Fitting a minibinder to Suillus thioredoxin

The surface in question is a patch of thioredoxin from the fungus Suillus, made mostly of loops, with a few helical residues and the tryptophan beside the active-site cysteines. The binder is a helical protein of 86 residues.

Target sequence: MVAEISTAAQLKELTTDASKLTVIDFTASWCPPCQAIKPVFEGLANDNANVNFVKVDLSEGTNELATMYSVTAMPTFIFLVGAEEVHRIRGANPAGLKSAIAQHAKPASSA

Starting binder: NKELEAFFRKSAREVMDEEEFERSAEEFVRGLERAEERGDLEELYRYMEEMMFAYIRYMATKSPEAREALRRAALRAAEYAKRYLQ

Predicted complex (target, then binder):
């Protein structure tokens, strides 16, 4: 349901459609707030098939994507429309996550 | 917990010489095993979060200050874990 990526090349494949929203969950298995928001993120993925939901798993260390986006909090959610970052959320904020998806996914006019 | 061990090793290796790394990693791993046996990982997770932020900052900047911050965070985590070996 939520695919894992670890490289810029994988992200590029997801962002070729300039109108598509992609939400990246920077997460780790040993991070309690990351695990607490996981059901919310997965539920949003199930409810928003028109949006790319992916995770970057930092459980065993950081990677190029975390550096590329200057991730400084766990969890961090990066919102891309096409390849352009339009929003980010630092921390476990379920309401913010839902609101940002509703705001940025609407231009596609499908749910 | 294999993922915490792997995270510690990967991040600490970036900022420690071989001897400091091997000792710190051994202390951390042994202490982690004891903490797991006692079901007492909550505070250790806080040390790991501190290491994660330091690691990301170090990789983004590569500055001597960020390198030292990560090294110190790793030493603090290992020292805390070592308390389970007493």
């Amino acid at each position: 349901m939520v695919a894992e990526i670890s490289t810029a090349a994988q992200l590029k494949e997801l962002t070729t459609d300039a109108s598509k929203l992609t939400v990246i969950d920077f997460t780790a298995s040993w991070c309690p707030p990351c695990q607490a928001i996981k059901p919310v993120f997965e539920g949003l993925a199930n409810d928003n098939a028109n949006v790319n939901f992916v995770k970057v798993d930092l459980s065993e260390g950081t990677n190029e994507l975390a550096t590329m986006y200057s991730v400084t909090a766990m969890p961090t959610f990066i919102f891309l429309v096409g390849a352009e970052e339009v929003h980010r959320i630092r921390g476990a904020n379920p309401a913010g996550l839902k609101s940002a998806i509703a705001q940025h996914a609407k231009p596609a006019s499908s749910a | 917990n294999k993922e915490l061990e792997a995270f510690f090793r990967k991040s600490a290796r970036e900022v420690m010489d071989e001897e400091e790394f091997e000792r710190s990693a051994e202390e951390f791993v042994r202490g982690l095993e004891r903490a797991e046996e006692r079901g007492d990982l909550e505070e250790l997770y806080r040390y790991m979060e501190e290491m994660m932020f330091a690691y990301i900052r170090y990789m983004a900047t590569k500055s001597p200050e960020a390198r030292e911050a990560l090294r110190r965070a790793a030493l603090r985590a290992a020292e805390y874990a070592k308390r389970y070996l007493q």

All structures and binding effects here are model predictions, so experiments might tell a different story. Each mutant is made from, and compared with, the working design, meaning the best so far. That is initially the starting binder, which has no reliable placement on the target. Residues belong to the binder unless marked as the target's.

1. Q: Any predicted binding benefit from N1→Q + K10→S + S24→A + M48→I? A: None; the set is a liability. These mutations span the opening loop and three helices. Neither design docks convincingly, so no contact explains the decline.

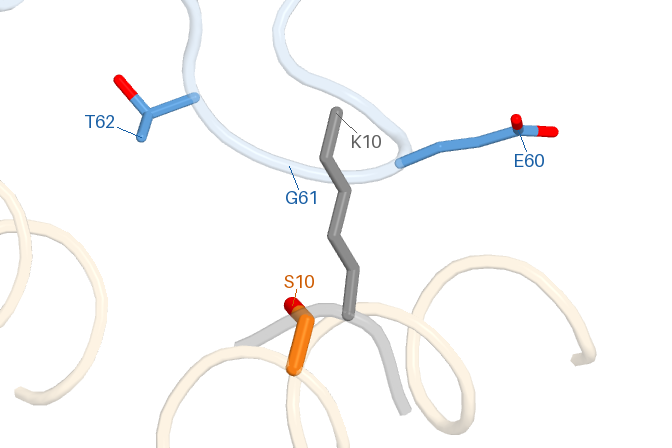
K10→S near target E60, G61 and T62, with the old side chain gray, the new one orange and target residues blue. The close-ups each come from a single predicted structure, whose polar contacts are dashed; the discussion ignores those that don't recur across predictions.

2. Q: Going by predicted binding, is E49→F something I'd regret ordering? A: Probably; it comes out worse. An aromatic ring replaces an acid on helix 3, but the binder still finds no clear position, leaving the cause unknown.

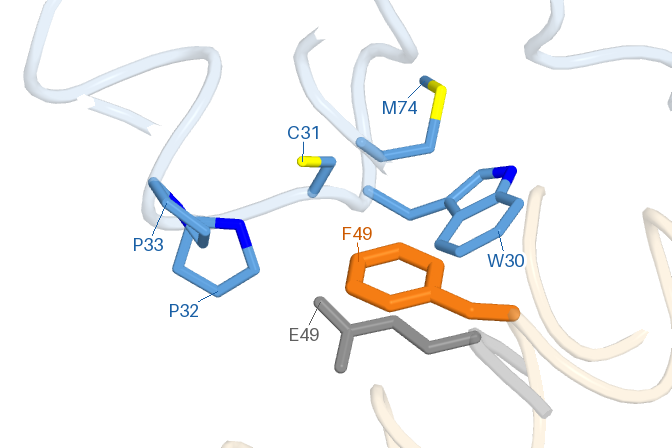
E49→F beside target W30, C31 and M74.

3. Q: Does F7→R + F53→I + I56→M + M59→S bring stronger modelled binding? A: No, it weakens. Losing two aromatic rings may remove useful nonpolar surface, though there are no dependable contacts to check that against.

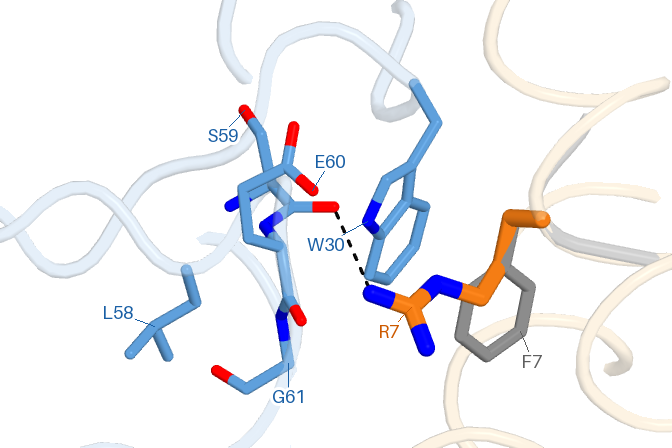
F7→R near target W30 and E60, with the old binder laid onto the new pose.

4. Q: Does I56→M give better predicted affinity than the working design has? A: No, about equal. The flexible methionine on helix 3 does settle against target V71, where the isoleucine had no defined partner. That brings no clear advantage, so the starting binder stays.

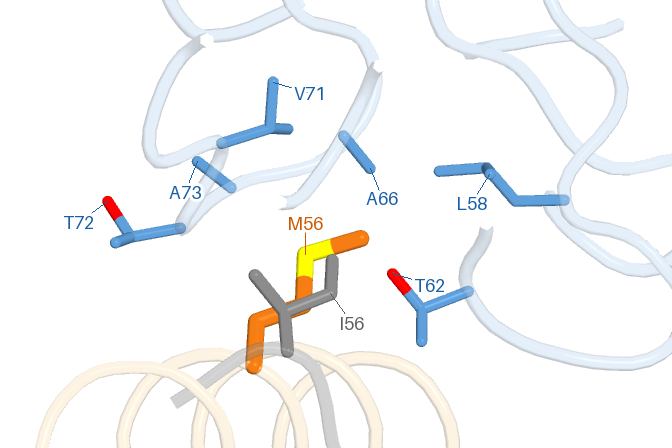
I56→M among target T62, A66 and V71.

5. Q: Any computed binding benefit from E3→M? A: None; it does harm. Helix 1 trades a charge for a greasy side chain, and with placement uncertain before and after, the reason remains open.

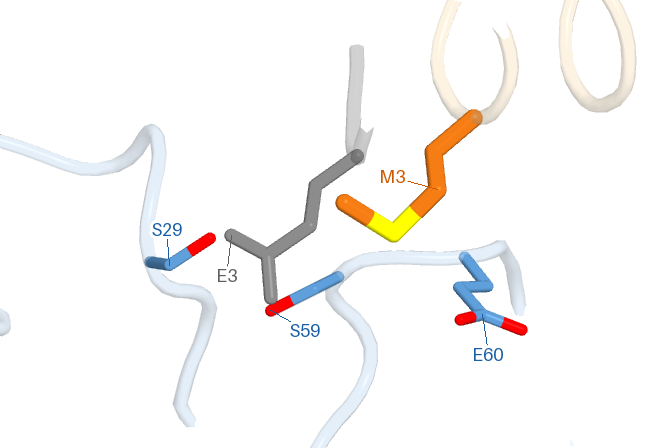
E3→M near target S29, S59 and E60.

6. Q: Would I regret ordering F7→R + Y45→R + E49→D + I56→M? A: Probably; predicted binding gets worse. Two aromatics become positively charged and an acid gets shorter. Docking remains unresolved, and no single mutation can be blamed.

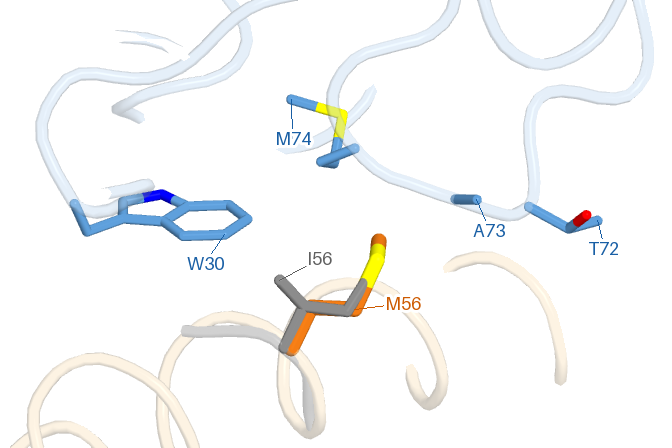
I56→M with target W30, T72, A73 and M74, the old binder overlaid on the new pose.

7. Q: Does M59→S bring about stronger predicted binding? A: Yes, and it becomes the working design. The binder now takes a defined position, with helices 1 and 3 facing the target. The small, polar serine only grazes target T62 and T67, so its own contacts hardly explain the gain. The same mutation was present in mutant 3, where its companions apparently masked the benefit.

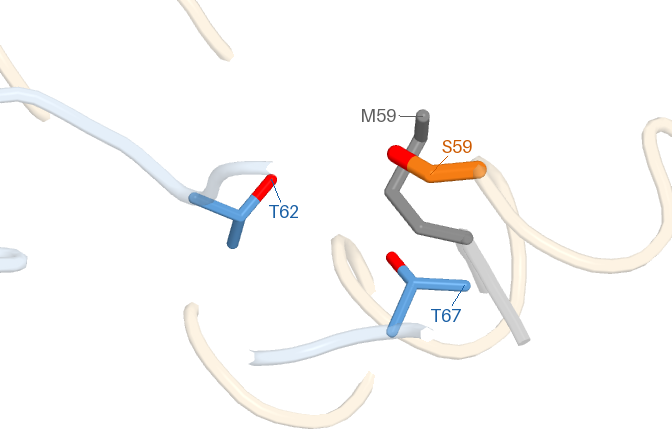
M59→S beside target T62 and T67.

8. Q: Does S59→G give the binder better computed affinity? A: No, poorer. Serine's light touch on target T62 and T67 gives way to uncertain docking. Glycine makes the backbone more flexible, which may loosen helix 3.

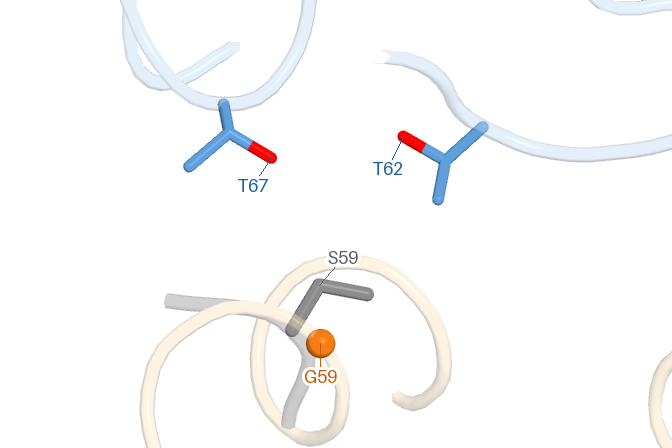
S59→G beside target T62 and T67.

9. Q: Any predicted binding benefit from E3→D + L4→W + M52→Q + I56→V? A: None; it is a major liability. Beforehand, E3 hydrogen-bonds to target S29, L4 and M52 lean on target W30, and I56 meets target T62, A66 and V71. Afterwards no placement is trustworthy. Extra bulk and polarity around the tryptophan could be responsible, as could the shorter reach at positions 3 and 56.

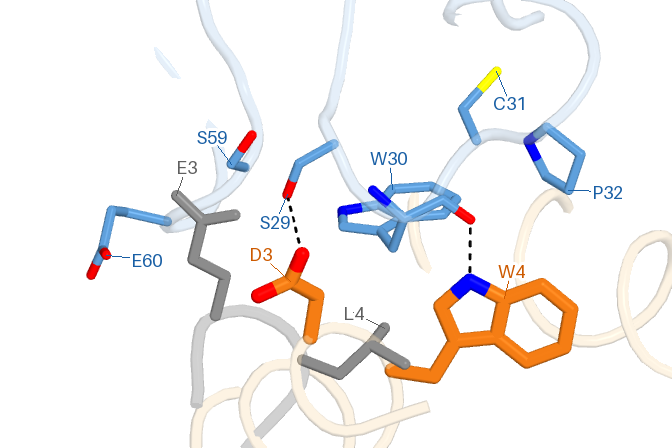
E3→D + L4→W near target S29, W30 and E60.

10. Q: Is F7→R + Y45→R + I56→M + S59→M an order I'd regret? A: Probably; modelled binding gets far worse. F7 had rested on target W30, E60 and G61, and Y45 on target W30 and P32, but the mutant has no settled position. Replacing two rings around one tryptophan with charges may be too much, although the other two mutations could contribute.

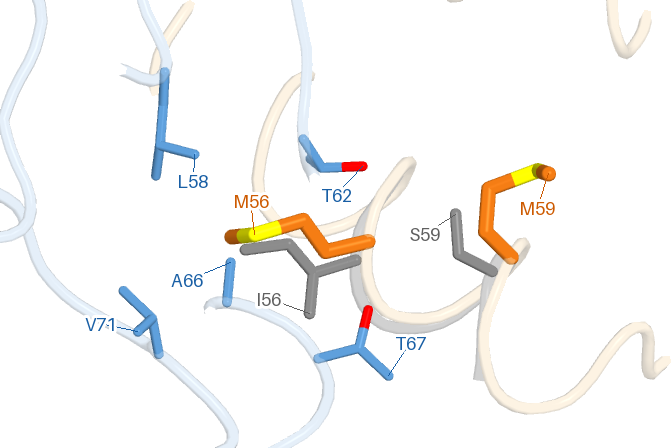
I56→M + S59→M near target T62, T67 and V71, with the mutant laid onto the earlier pose.

11. Q: Does M48→R strengthen predicted binding? A: No, it weakens sharply. M48 lies against target W30, and with arginine there the binder no longer docks reliably. This lone mutation suggests that the spot needs nonpolar packing and cannot easily bury a charge.

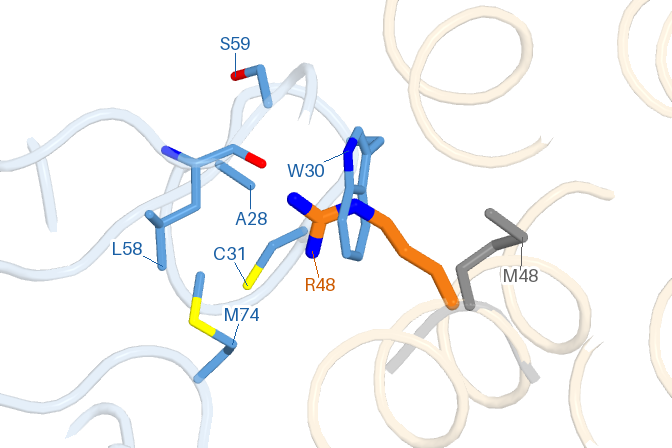
M48→R near target W30, L58 and M74, overlaid on the earlier pose.

12. Q: Does F7→H give better expected affinity than the working design has? A: Yes, and it is carried forward. Histidine keeps phenylalanine's contacts with target W30, E60 and G61. Elsewhere, K10 gains a hydrogen bond to the backbone of target T62, and M52 reaches target G61. A smaller, more polar ring plausibly suits this loop and lets its neighbours settle in.

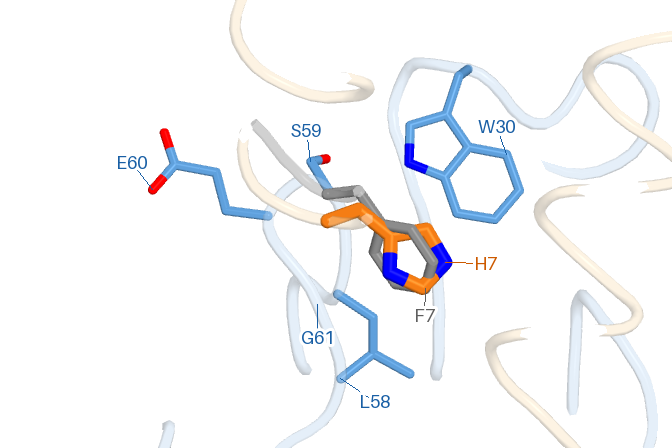
F7→H with target W30 and the target loop from L58 to G61.

13. Q: Any modelled binding benefit from A6→Y + H7→V + K10→L + I56→F? A: None; it is a large setback, and docking becomes uncertain. Valine removes the ring beside target W30, and leucine cannot make lysine's side-chain hydrogen bonds. Bulky aromatics also arrive where A6 met target E60 and I56 met target A66 and V71. Any of these could hurt.

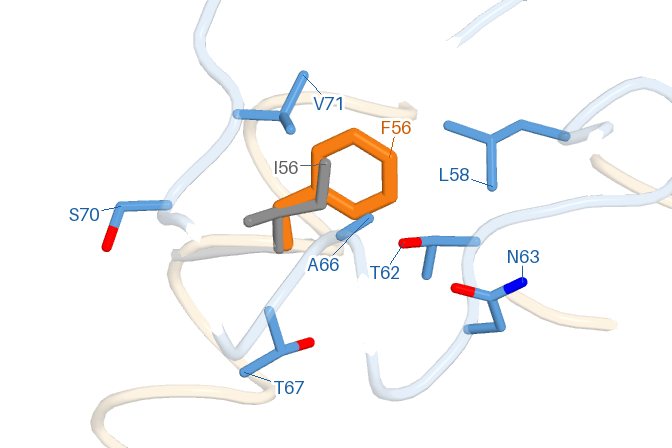
I56→F among target T62, A66 and V71, overlaid on the earlier pose.

14. Q: Would I regret ordering L4→M + Y45→I + E49→K + I56→T? A: Probably; predicted binding falls steeply. The first three original residues all touch target W30, with E49 also meeting target M74, and the mutant loses its defined placement. Reshaping that cluster while reversing a charge may be the trouble, or it may be the smaller, more polar residue at 56.

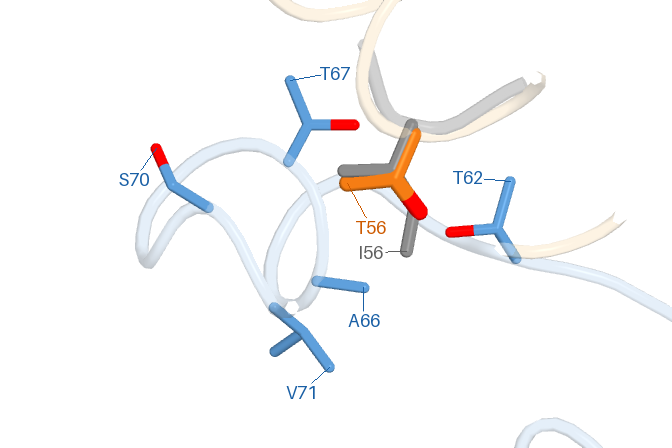
I56→T near target A66, T67 and V71, overlaid on the earlier pose.

15. Q: Does L4→K + K10→L + F53→L + S59→A bring stronger computed binding? A: No, it is much weaker, with no convincing docking. F53 had spread across target V71, T72, A73 and M74, a stretch that leucine may cover poorly. The set also puts a charge beside target W30, replaces the lysine bonded to target T62 and trims the serine on target T67, so the cause cannot be isolated.

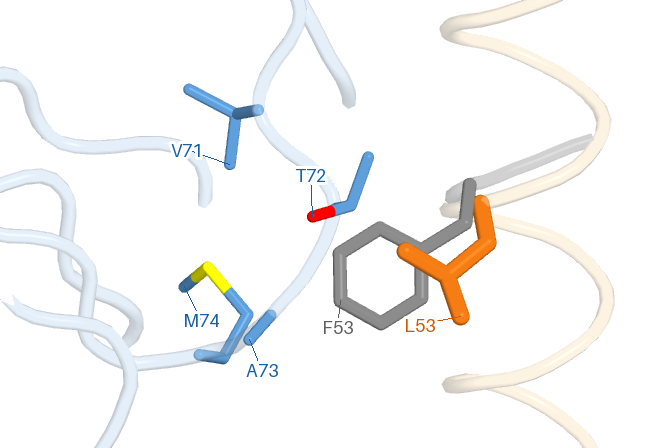
F53→L along target V71 to M74, overlaid on the earlier pose.

16. Q: Does I56→N give this binder better predicted affinity? A: No, far poorer. Isoleucine nestles among target T62, A66 and V71, whereas asparagine leaves the binder without a clear seat. Those target side chains offer methyl groups, probably poor compensation for the water an amide must shed.

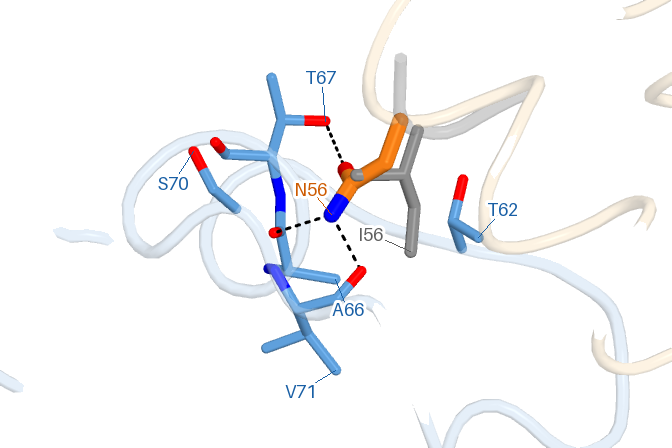
I56→N among target T62, A66 and V71.

17. Q: Any predicted binding benefit from E3→A + A6→N + E49→F + Y55→K? A: Yes, a large one, and all four join the working design. A3 gives up a hydrogen bond to target S29 but removes a negative charge close to target E60, to which N6 now hydrogen-bonds. F49 keeps contact with target W30 and M74 and adds target C31, while K55 rests on target T62 as the tyrosine did. H7 gains hydrogen bonds to the backbone of target L58, S59 and G61, although the K10 and M52 contacts gained in mutant 12 disappear. Better charge matching and packing are plausible causes, but no one mutation earns the credit. E49→F alone hurt in mutant 2, so its effect may depend on its surroundings.

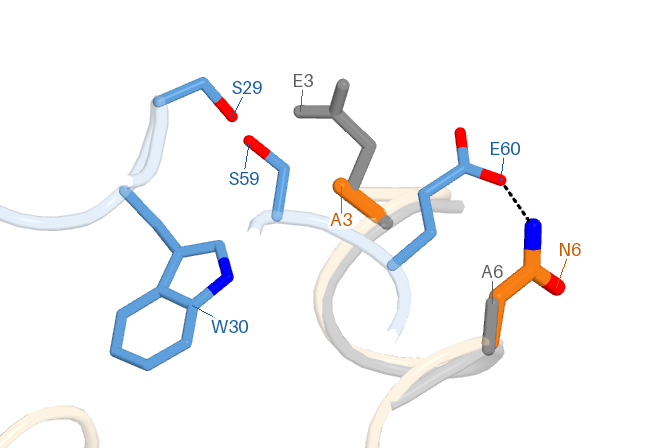
E3→A + A6→N near target S29, W30, S59 and E60.

18. Q: Is S24→A + Y45→R + Y47→L + S59→M something I'd regret ordering? A: No, predicted binding improves, and the set is kept. The contacts do not show why. Positions 24 and 47 have no lasting contact with the target, R45 keeps target P32 but loses target W30, and M59 merely brushes target T67, where serine sat more firmly. Alanine and leucine may favor the helical fold. Methionine's return shows that serine at 59 is not essential in this setting.

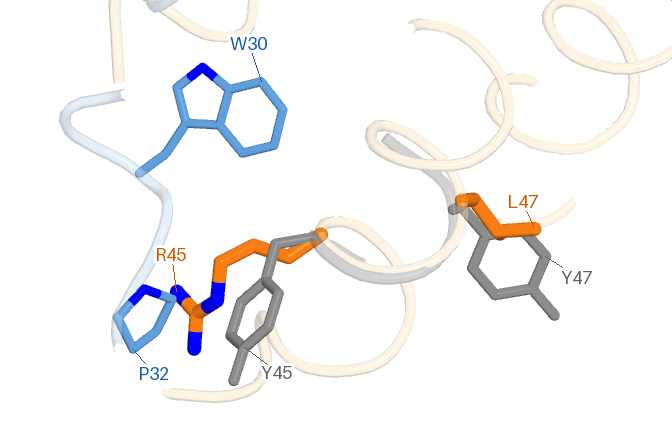
Y45→R + Y47→L, shown with target W30 and P32.

Mutant 18 is the best design overall, with a confidently modelled interface and far better predicted binding than the start. It carries E3→A + A6→N + F7→H + S24→A + Y45→R + Y47→L + E49→F + Y55→K.

Final sequence: NKALENHFRKSAREVMDEEEFERAAEEFVRGLERAEERGDLEELRRLMFEMMFAKIRYMATKSPEAREALRRAALRAAEYAKRYLQ

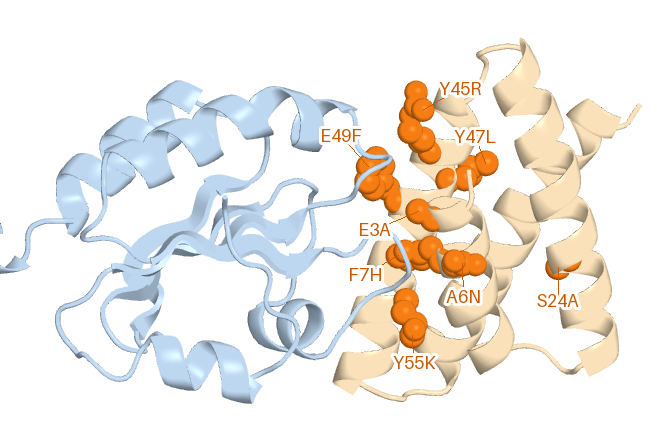
The final complex, with the target pale blue, the binder pale orange and side chains that differ from the start as orange spheres.

So what does this target want? The predictions favor a nonpolar cradle for target W30, built from binder L4, M48, F49 and M52. Next to it, they favor an aromatic F53 along target V71 to M74 and a hydrophobic I56 against target T62, A66 and V71. Single mutations make the clearest case for positions 48 and 56.

The target loop from L58 to G61 appears to prefer polar partners: H7 to bond with its backbone, N6 to bond with target E60, and a small, uncharged residue nearby at position 3. Long, charged side chains are accommodated at 45 and 55, against target P32 and T62.

The predictions argue against arginine at 48, asparagine at 56, glycine at 59 and, more tentatively, an acid near target E60. They favor keeping the hydrophobic centre intact and placing polar groups where the target has a partner for them.